Client: The target is a HicB-like antitoxin domain-containing protein from Actinomycetota: MSTYVVLIERTADGGYGAWAPDLPGCVALGDTYDESVAEMREAMALHIEDLREDSQPIPKPSTIGTTTVDAA

The starting binder is a nanobody, numbered sequentially along its chain: DVQLVESGGGLVQPGGSLRLSCAASGFISSIYSLGWFRQAPGKEREFIGAIRVRSGRTYYAVSEKGRFTISRDNSKNTLYLQMNSLRPEDTAVYYCAALTRQESRIYRAENYDYWGQGTLVTVSS

Structure prediction before any mutation:
């Protein structure tokens, strides 16, 4: 069982986009923050299944958290 | 290099349908994601949807909510955008774009390396 960091951002159309640094190309979109997270959970499961079916390595999570730092 | 040519744009009445095509040529084996974007006058380029080439999985902007469908033909050299229930606010130049490197945020226009010249869709009564 692997845990991946998911990042949420606003999209140009005013919705929410979810993505994961350790799962390139796996994204989900939602009308709300919570919807984007729920959609991302399903998208990640399907993405990993697609990798298995295509005999591709499943990336191991290397991102373990987020933090903020003021830019000078 | 990848070359993209869109076609199928035109004038259509509200409620109508159009099917756009995007012919891809060149180093098409390098394509990671193919996307559809549009730009209305005075607005920024807007994501419509994309397909991950390897998996065939499609992703759509929320605002499209089942009206638009992305598909590829069996040759995988042509990308389609089926647009249904068209509205005047869908009036825009529609672009096909190719992303040729591994990238997480395939919904961002700035991540796409190659672009077609666009095809105009006008929805008006």
């Amino acid at each position: 069982m692997s845990t991946y960091v998911v990042l949420i951002e606003r999209t140009a159309d005013g919705g929410y986009g979810a993505w994961a640094p350790d799962l390139p190309g796996c994204v989900a979109l939602g009308d709300t923050y919570d919807e984007s997270v729920a959609e991302m959970r399903e998208a990640m499961a399907l993405h990993i299944e697609d990798l298995r079916e295509d005999s591709q390595p499943i990336p191991k999570p290397s991102t373990i958290g987020t933090t903020t730092v003021d830019a000078a | 290099d990848v070359q993209l040519v869109e076609s199928g744009g035109g004038l259509v009445q509200p409620g109508g349908s159009l099917r756009l095509s995007c012919a891809a040529s060149g180093f098409i084996s390098s394509i990671y994601s193919l996307g559809w974007f549009r730009q209305a006058p005075g607005k920024e380029r807007e994501f419509i949807g994309a397909i991950r080439v390897r998996s065939g999985r499609t992703y759509y902007a929320v605002s499209e909510k089942g009206r638009f469908t992305i598909s590829r033909d069996n040759s995988k050299n042509t990308l389609y955008l089926q647009m249904n229930s068209l509205r005047p606010e869908d009036t825009a130049v529609y672009y096909c774009a190719a992303l040729t490197r591994q990238e997480s945020r395939i919904y961002r226009a700035e991540n796409y390396d190659y672009w077609g010249q666009g095809t105009l869709v006008t929805v008006s009564s």

Where does it sit?

Consultant: Its CDR3 lies across target strand residues E9, T11, W19 and L29 and the loop from P24 to V27. CDR2 meets that loop and the target helix carrying D50, while the framework rests against target L29 and G30. All structures here are predicted, and the outcomes are computed from them rather than measured.

Client: What does the first trial, Q102E/Y107W in CDR3, do?

Consultant: It is predicted to be strongly advantageous and becomes the working design. Binder W107 keeps the tyrosine's hydrogen bond to target E9 and its contacts with T11, G17, V27 and L29, then adds A18 and W19. E102 still meets target P24. Framework V62 and S63 gain hydrogen bonds to target D13, although binder R105 loses its salt bridge to E9. The larger ring plausibly covers the strands better, but neither mutation is isolated.

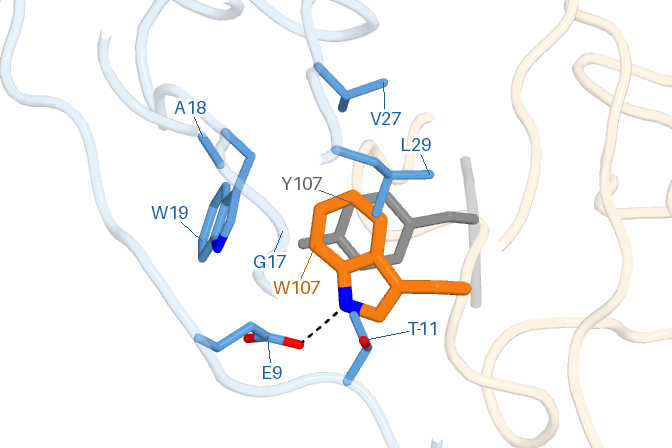
Y107W beside target E9, W19, V27 and L29, with the old side chain gray, the new one orange and target residues blue. Here and below, any dashes link polar atoms that lie close in one sampled model; a bond that most other predictions lack is treated as absent in the text.

Client: What about R105Y/W107H?

Consultant: The pair is predicted to be severely damaging. It replaces two CDR3 side chains that touch target E9 and W19, and no reliable pose emerges. A smaller, more polar histidine may cover the strands poorly, but either mutation could be responsible.

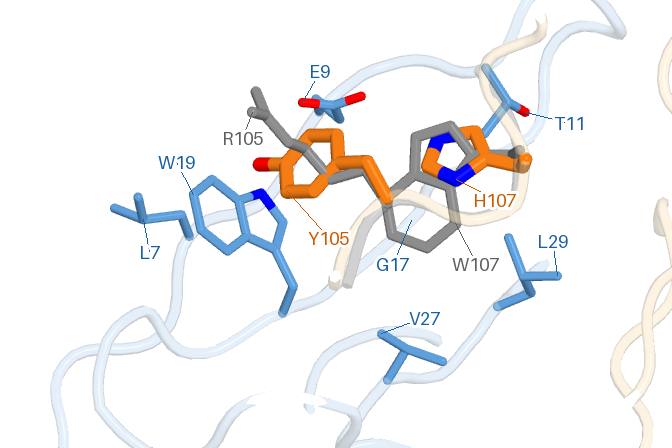
R105Y/W107H laid onto the earlier design's pose, near target E9, W19 and L29.

Client: And R54Y/W107F?

Consultant: This is predicted to be very harmful. Neither residue at CDR2 position 54 holds a steady contact in this comparison. Binder F107 cannot donate the hydrogen bond to target E9 and no longer reaches A18 or W19. The pose shifts, and the framework's hydrogen bonds to target D13 disappear. That points toward position 107 without clearing R54Y.

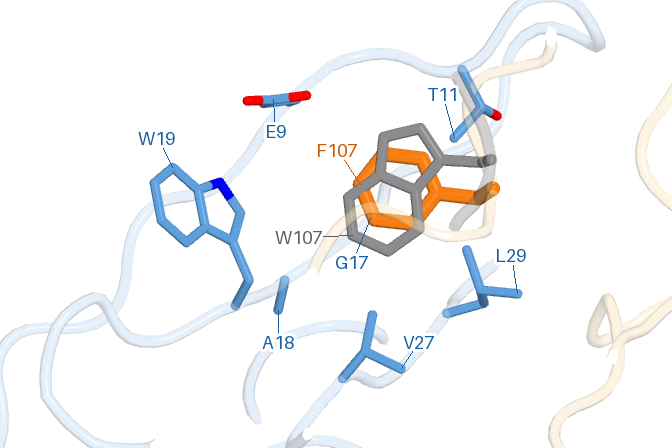
W107F with target E9, A18, W19, V27 and L29.

Client: How does R105W fare?

Consultant: It is predicted to be highly damaging. Binder R105 lies against target E9 and W19, while tryptophan keeps the W19 contact and hydrogen bonds to E9. Those contacts don't explain the drop. One possibility is that a positive charge matters beside the acidic E9.

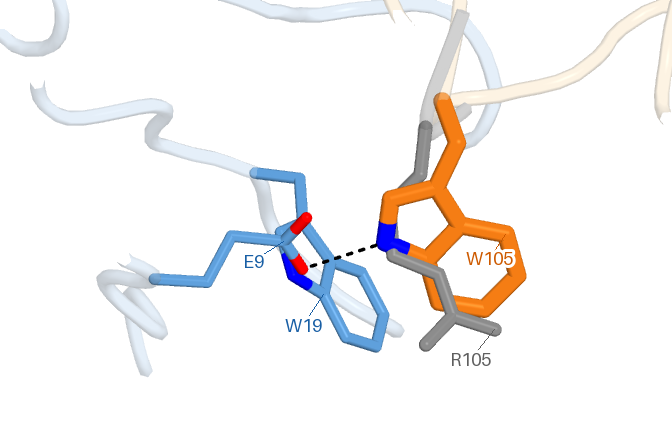
R105W next to target E9 and W19.

Client: What happens with R52K in CDR2?

Consultant: That mutation is predicted to be harmful. Arginine rests against target G25, whereas lysine hydrogen bonds to its backbone. Since the charge is unchanged, arginine's broad, flat tip may fit this loop better.

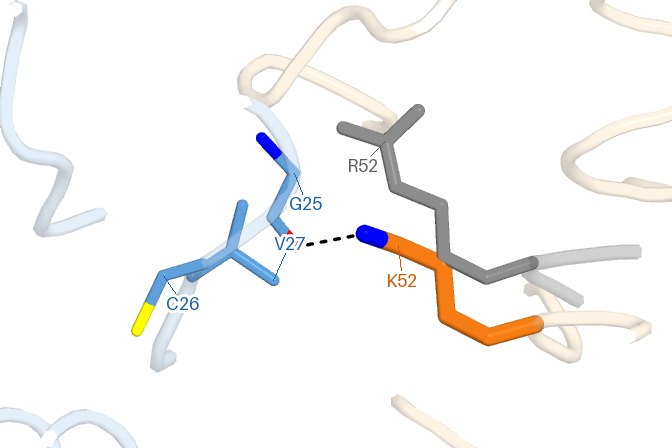
R52K beside target G25, C26 and V27.

Client: And R108L in CDR3?

Consultant: It is predicted to be tolerated, with no real gain, so it isn't kept. Leucine gives up the salt bridge to target E9 and only grazes that residue. Binder R105 forms a bridge to E9 instead, which may compensate.

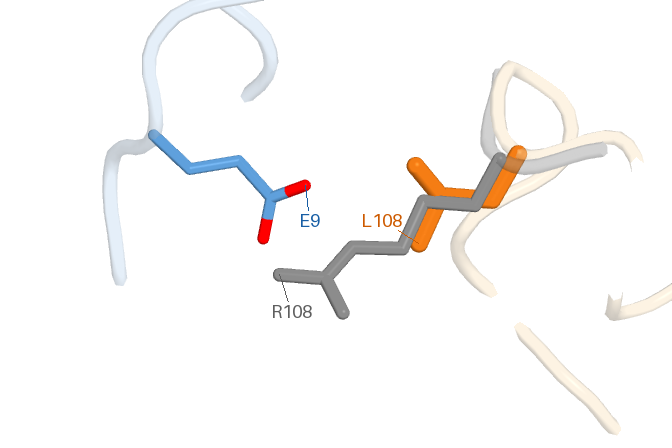
R108L near target E9.

Client: What does L99I do?

Consultant: L99I is predicted to be helpful, and it joins Q102E/Y107W in the working design. Neither side chain at this CDR3 position steadily touches the target, and a salt bridge from binder K65 to target D31 is lost, so the contacts offer no explanation. Isoleucine branches closer to the backbone and might support the loop's shape.

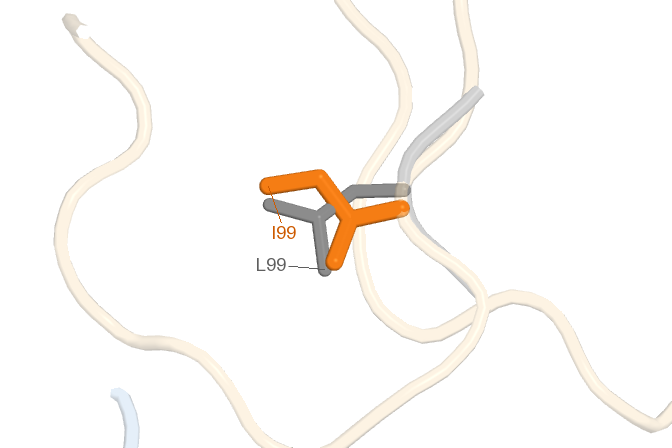
L99I, with no target residue close enough to draw.

Client: On that background, how is R52L/R105P?

Consultant: Together they are predicted to be very damaging. Binder L52 only brushes target G25 and V27, while P105 still touches target W19. Two positive charges go, and proline restricts the CDR3 backbone, but this trial cannot separate the effects.

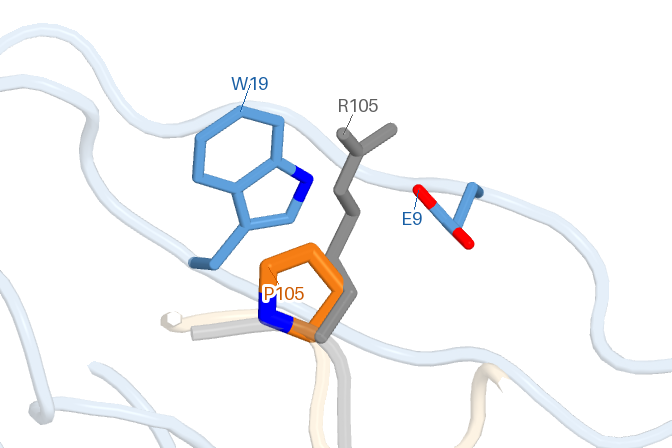
R105P with target E9 and W19.

Client: What about E102D?

Consultant: The change is predicted to be harmful. Both acids contact target P24, so that contact doesn't account for it. Aspartate is one carbon shorter and may place its charge less comfortably. Framework V62 also loses contact with target L29.

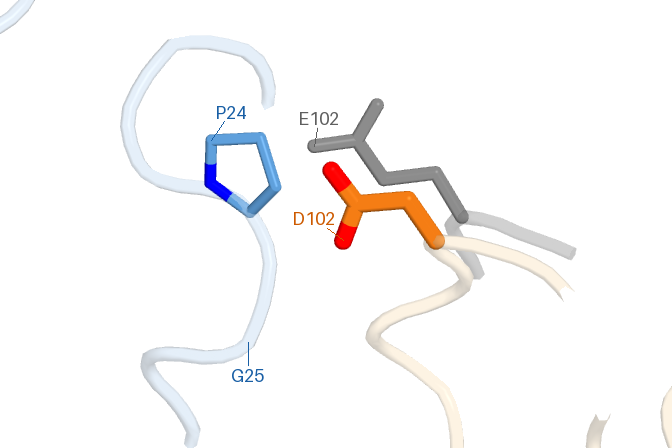
E102D beside target P24 and G25.

Client: And S104T, further along CDR3?

Consultant: It is predicted to be severely harmful. Threonine keeps serine's contact with target W19 and its hydrogen bond to the G25 backbone, and even adds V27, though binder V62 again leaves target L29. The extra methyl group may crowd a tight spot, so an added contact need not mean a better fit.

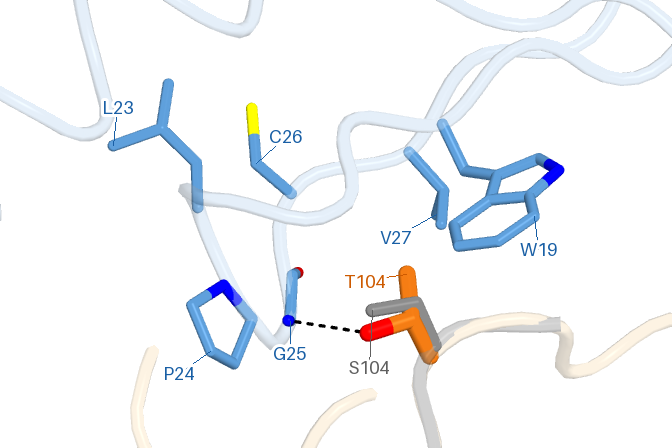
S104T among target W19, G25 and V27.

Client: How does Y59V in CDR2 come out?

Consultant: It is predicted to be harmless, and the working design stays as it is. Valine retains the contact with target V27 and adds L29. That hydrophobic packing may offset the loss of binder R52's contact with target G25 and of the framework's backbone hydrogen bonds to target D13.

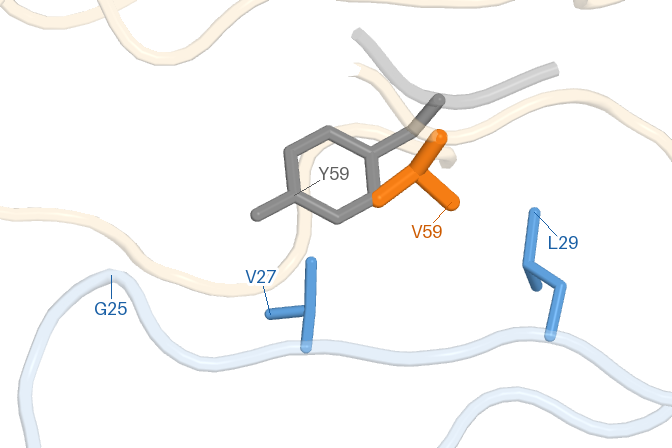
Y59V near target G25, V27 and L29.

Client: What does E102L do?

Consultant: Leucine there is predicted to be strongly damaging. It still touches target P24, but binder R57 loses its salt bridge to target D50, and V62 its contact with target L29. Taken with E102D, this suggests that both length and polarity matter at position 102.

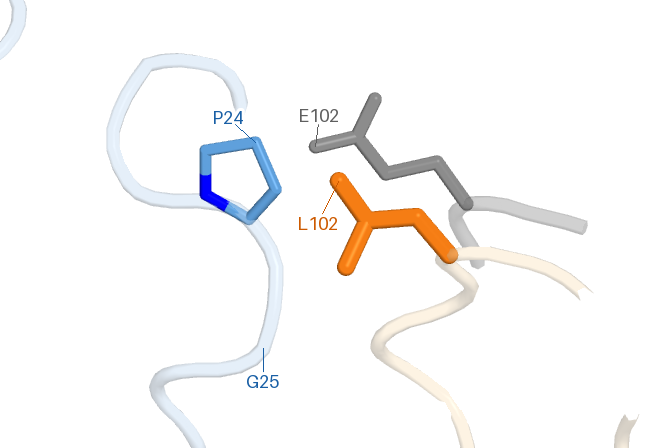
E102L beside target P24 and G25.

Client: And R57S in CDR2?

Consultant: This one is predicted to be damaging. Serine is short and neutral, so the salt bridge to target D50 goes and no steady contact replaces it. Binder K65 gains a bridge to target D31, apparently without making up the difference.

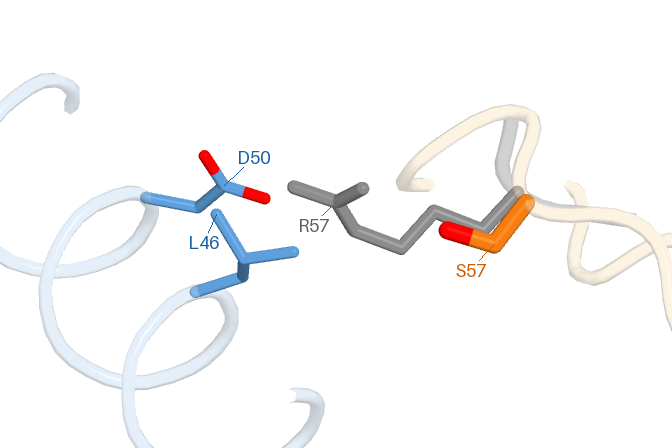
R57S with target L46 and D50.

Client: What about R57N/Y59F?

Consultant: The combination is predicted to be highly harmful. Binder N57 also loses target D50, while F59 stays against V27 without the hydroxyl group. Framework S63 loses contacts with target D13, though K65 gains bridges to target D31 and E35. Removing arginine probably contributes, but each mutation's share is unknown.

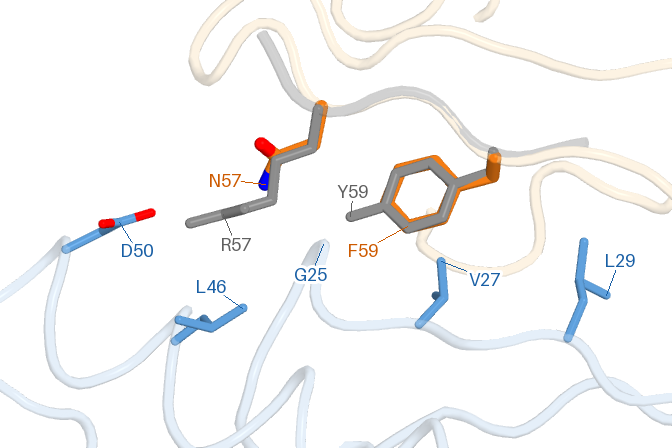
R57N/Y59F near target V27, L29, L46 and D50.

Client: How does Y59E fare?

Consultant: It is predicted to be tolerated, though it isn't carried forward. Glutamate still lies against target V27, so, as with valine, a ring seems unnecessary. Binder R57's bridge to target D50 disappears here without a net cost, which cautions against explaining the position 57 results by that bridge alone.

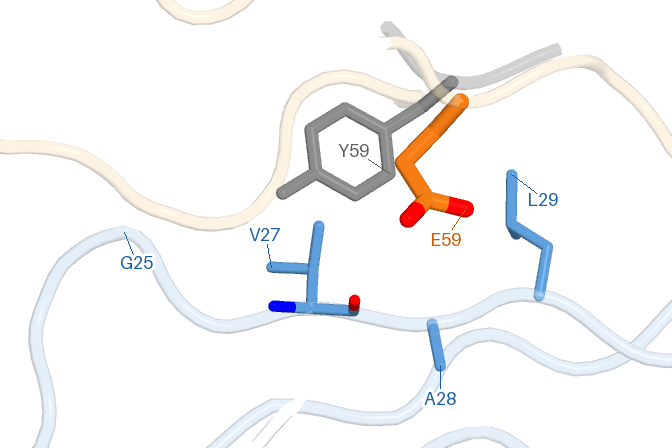
Y59E beside target V27, A28 and L29.

Client: And R105P by itself?

Consultant: Alone, it is predicted to be very damaging. The contact with target W19 survives, while binder V62 loses target L29. Proline could distort CDR3, but tryptophan also fares badly here, so the shared cause may be the loss of a flexible, positive side chain. This mutation could suffice to explain R52L/R105P, leaving R52L unresolved.

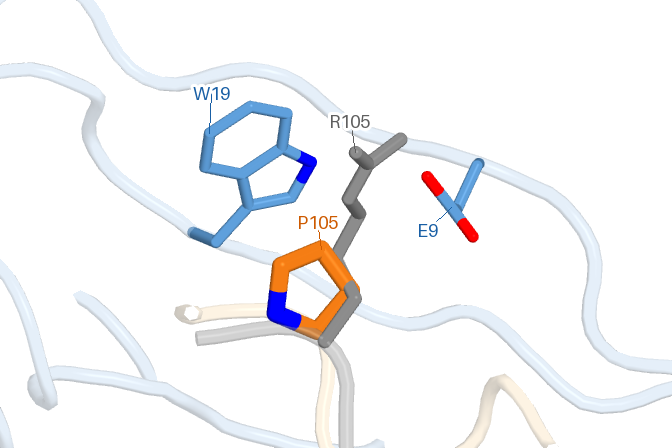
R105P near target E9 and W19.

Client: What happens with S104Y?

Consultant: Tyrosine is predicted to be strongly harmful. It keeps target W19 and reaches P21 and P24, but forfeits the hydrogen bond to the G25 backbone. Threonine keeps that bond and still fares badly, so excess bulk is the likelier common cause.

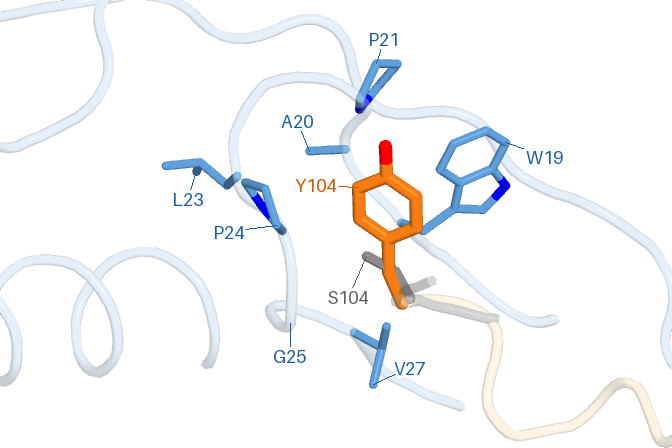
S104Y among target W19, P21, P24 and G25.

Client: And W107N/R108Y?

Consultant: That pair is predicted to be severely damaging. It removes the large ring covering the target strands and the arginine paired with target E9, and the resulting pose is too uncertain to read. Since leucine is tolerated at 108 on an earlier background, W107N is the stronger suspect, although tyrosine might bring problems of its own.

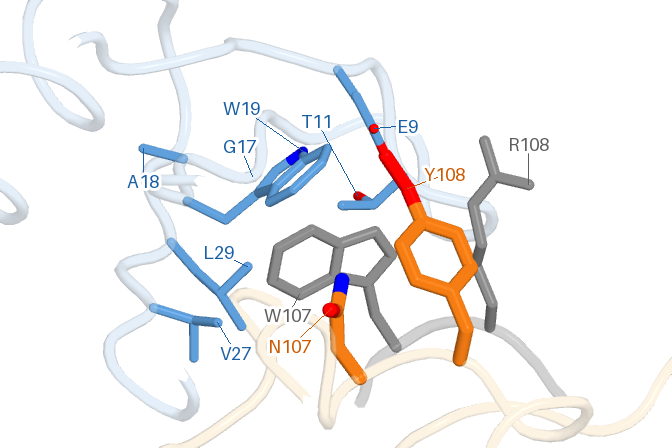
W107N/R108Y with target E9, T11, W19, V27 and L29.

Client: Which design is best overall?

Consultant: The one carrying L99I/Q102E/Y107W, a set predicted to be strongly advantageous over the start, with a confidently modelled interface. Its sequence is: DVQLVESGGGLVQPGGSLRLSCAASGFISSIYSLGWFRQAPGKEREFIGAIRVRSGRTYYAVSEKGRFTISRDNSKNTLYLQMNSLRPEDTAVYYCAAITREESRIWRAENYDYWGQGTLVTVSS

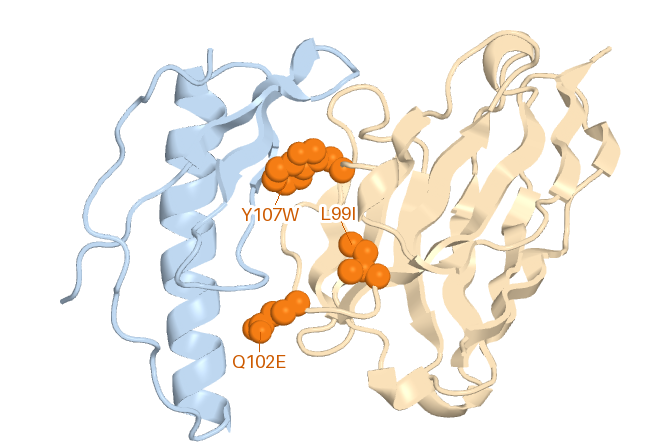
The whole final complex, with the target pale blue, the binder pale orange and the L99I/Q102E/Y107W side chains as orange spheres.

Client: So what does this target want from a binder?

Consultant: The predictions favor an interface centered on CDR3. At binder position 107, they prefer tryptophan, which spans the target surface around W19, V27 and L29 while hydrogen bonding to E9, though every change there comes paired with another. They also favor a small serine at 104 against the target G25 backbone, arginine at 105, glutamate at 102 beside target P24, and isoleucine at 99 away from direct contact.

In CDR2, they favor arginines at 52, by target G25, and at 57, facing target D50. Framework V62 and S63 add modelled hydrogen bonds to target D13. Binder positions 59 and 108 look the most open to variation. The changes to avoid are smaller side chains at 107, added bulk at 104, proline or tryptophan at 105, a shorter or hydrophobic residue at 102, and replacing the arginine at 52 or 57.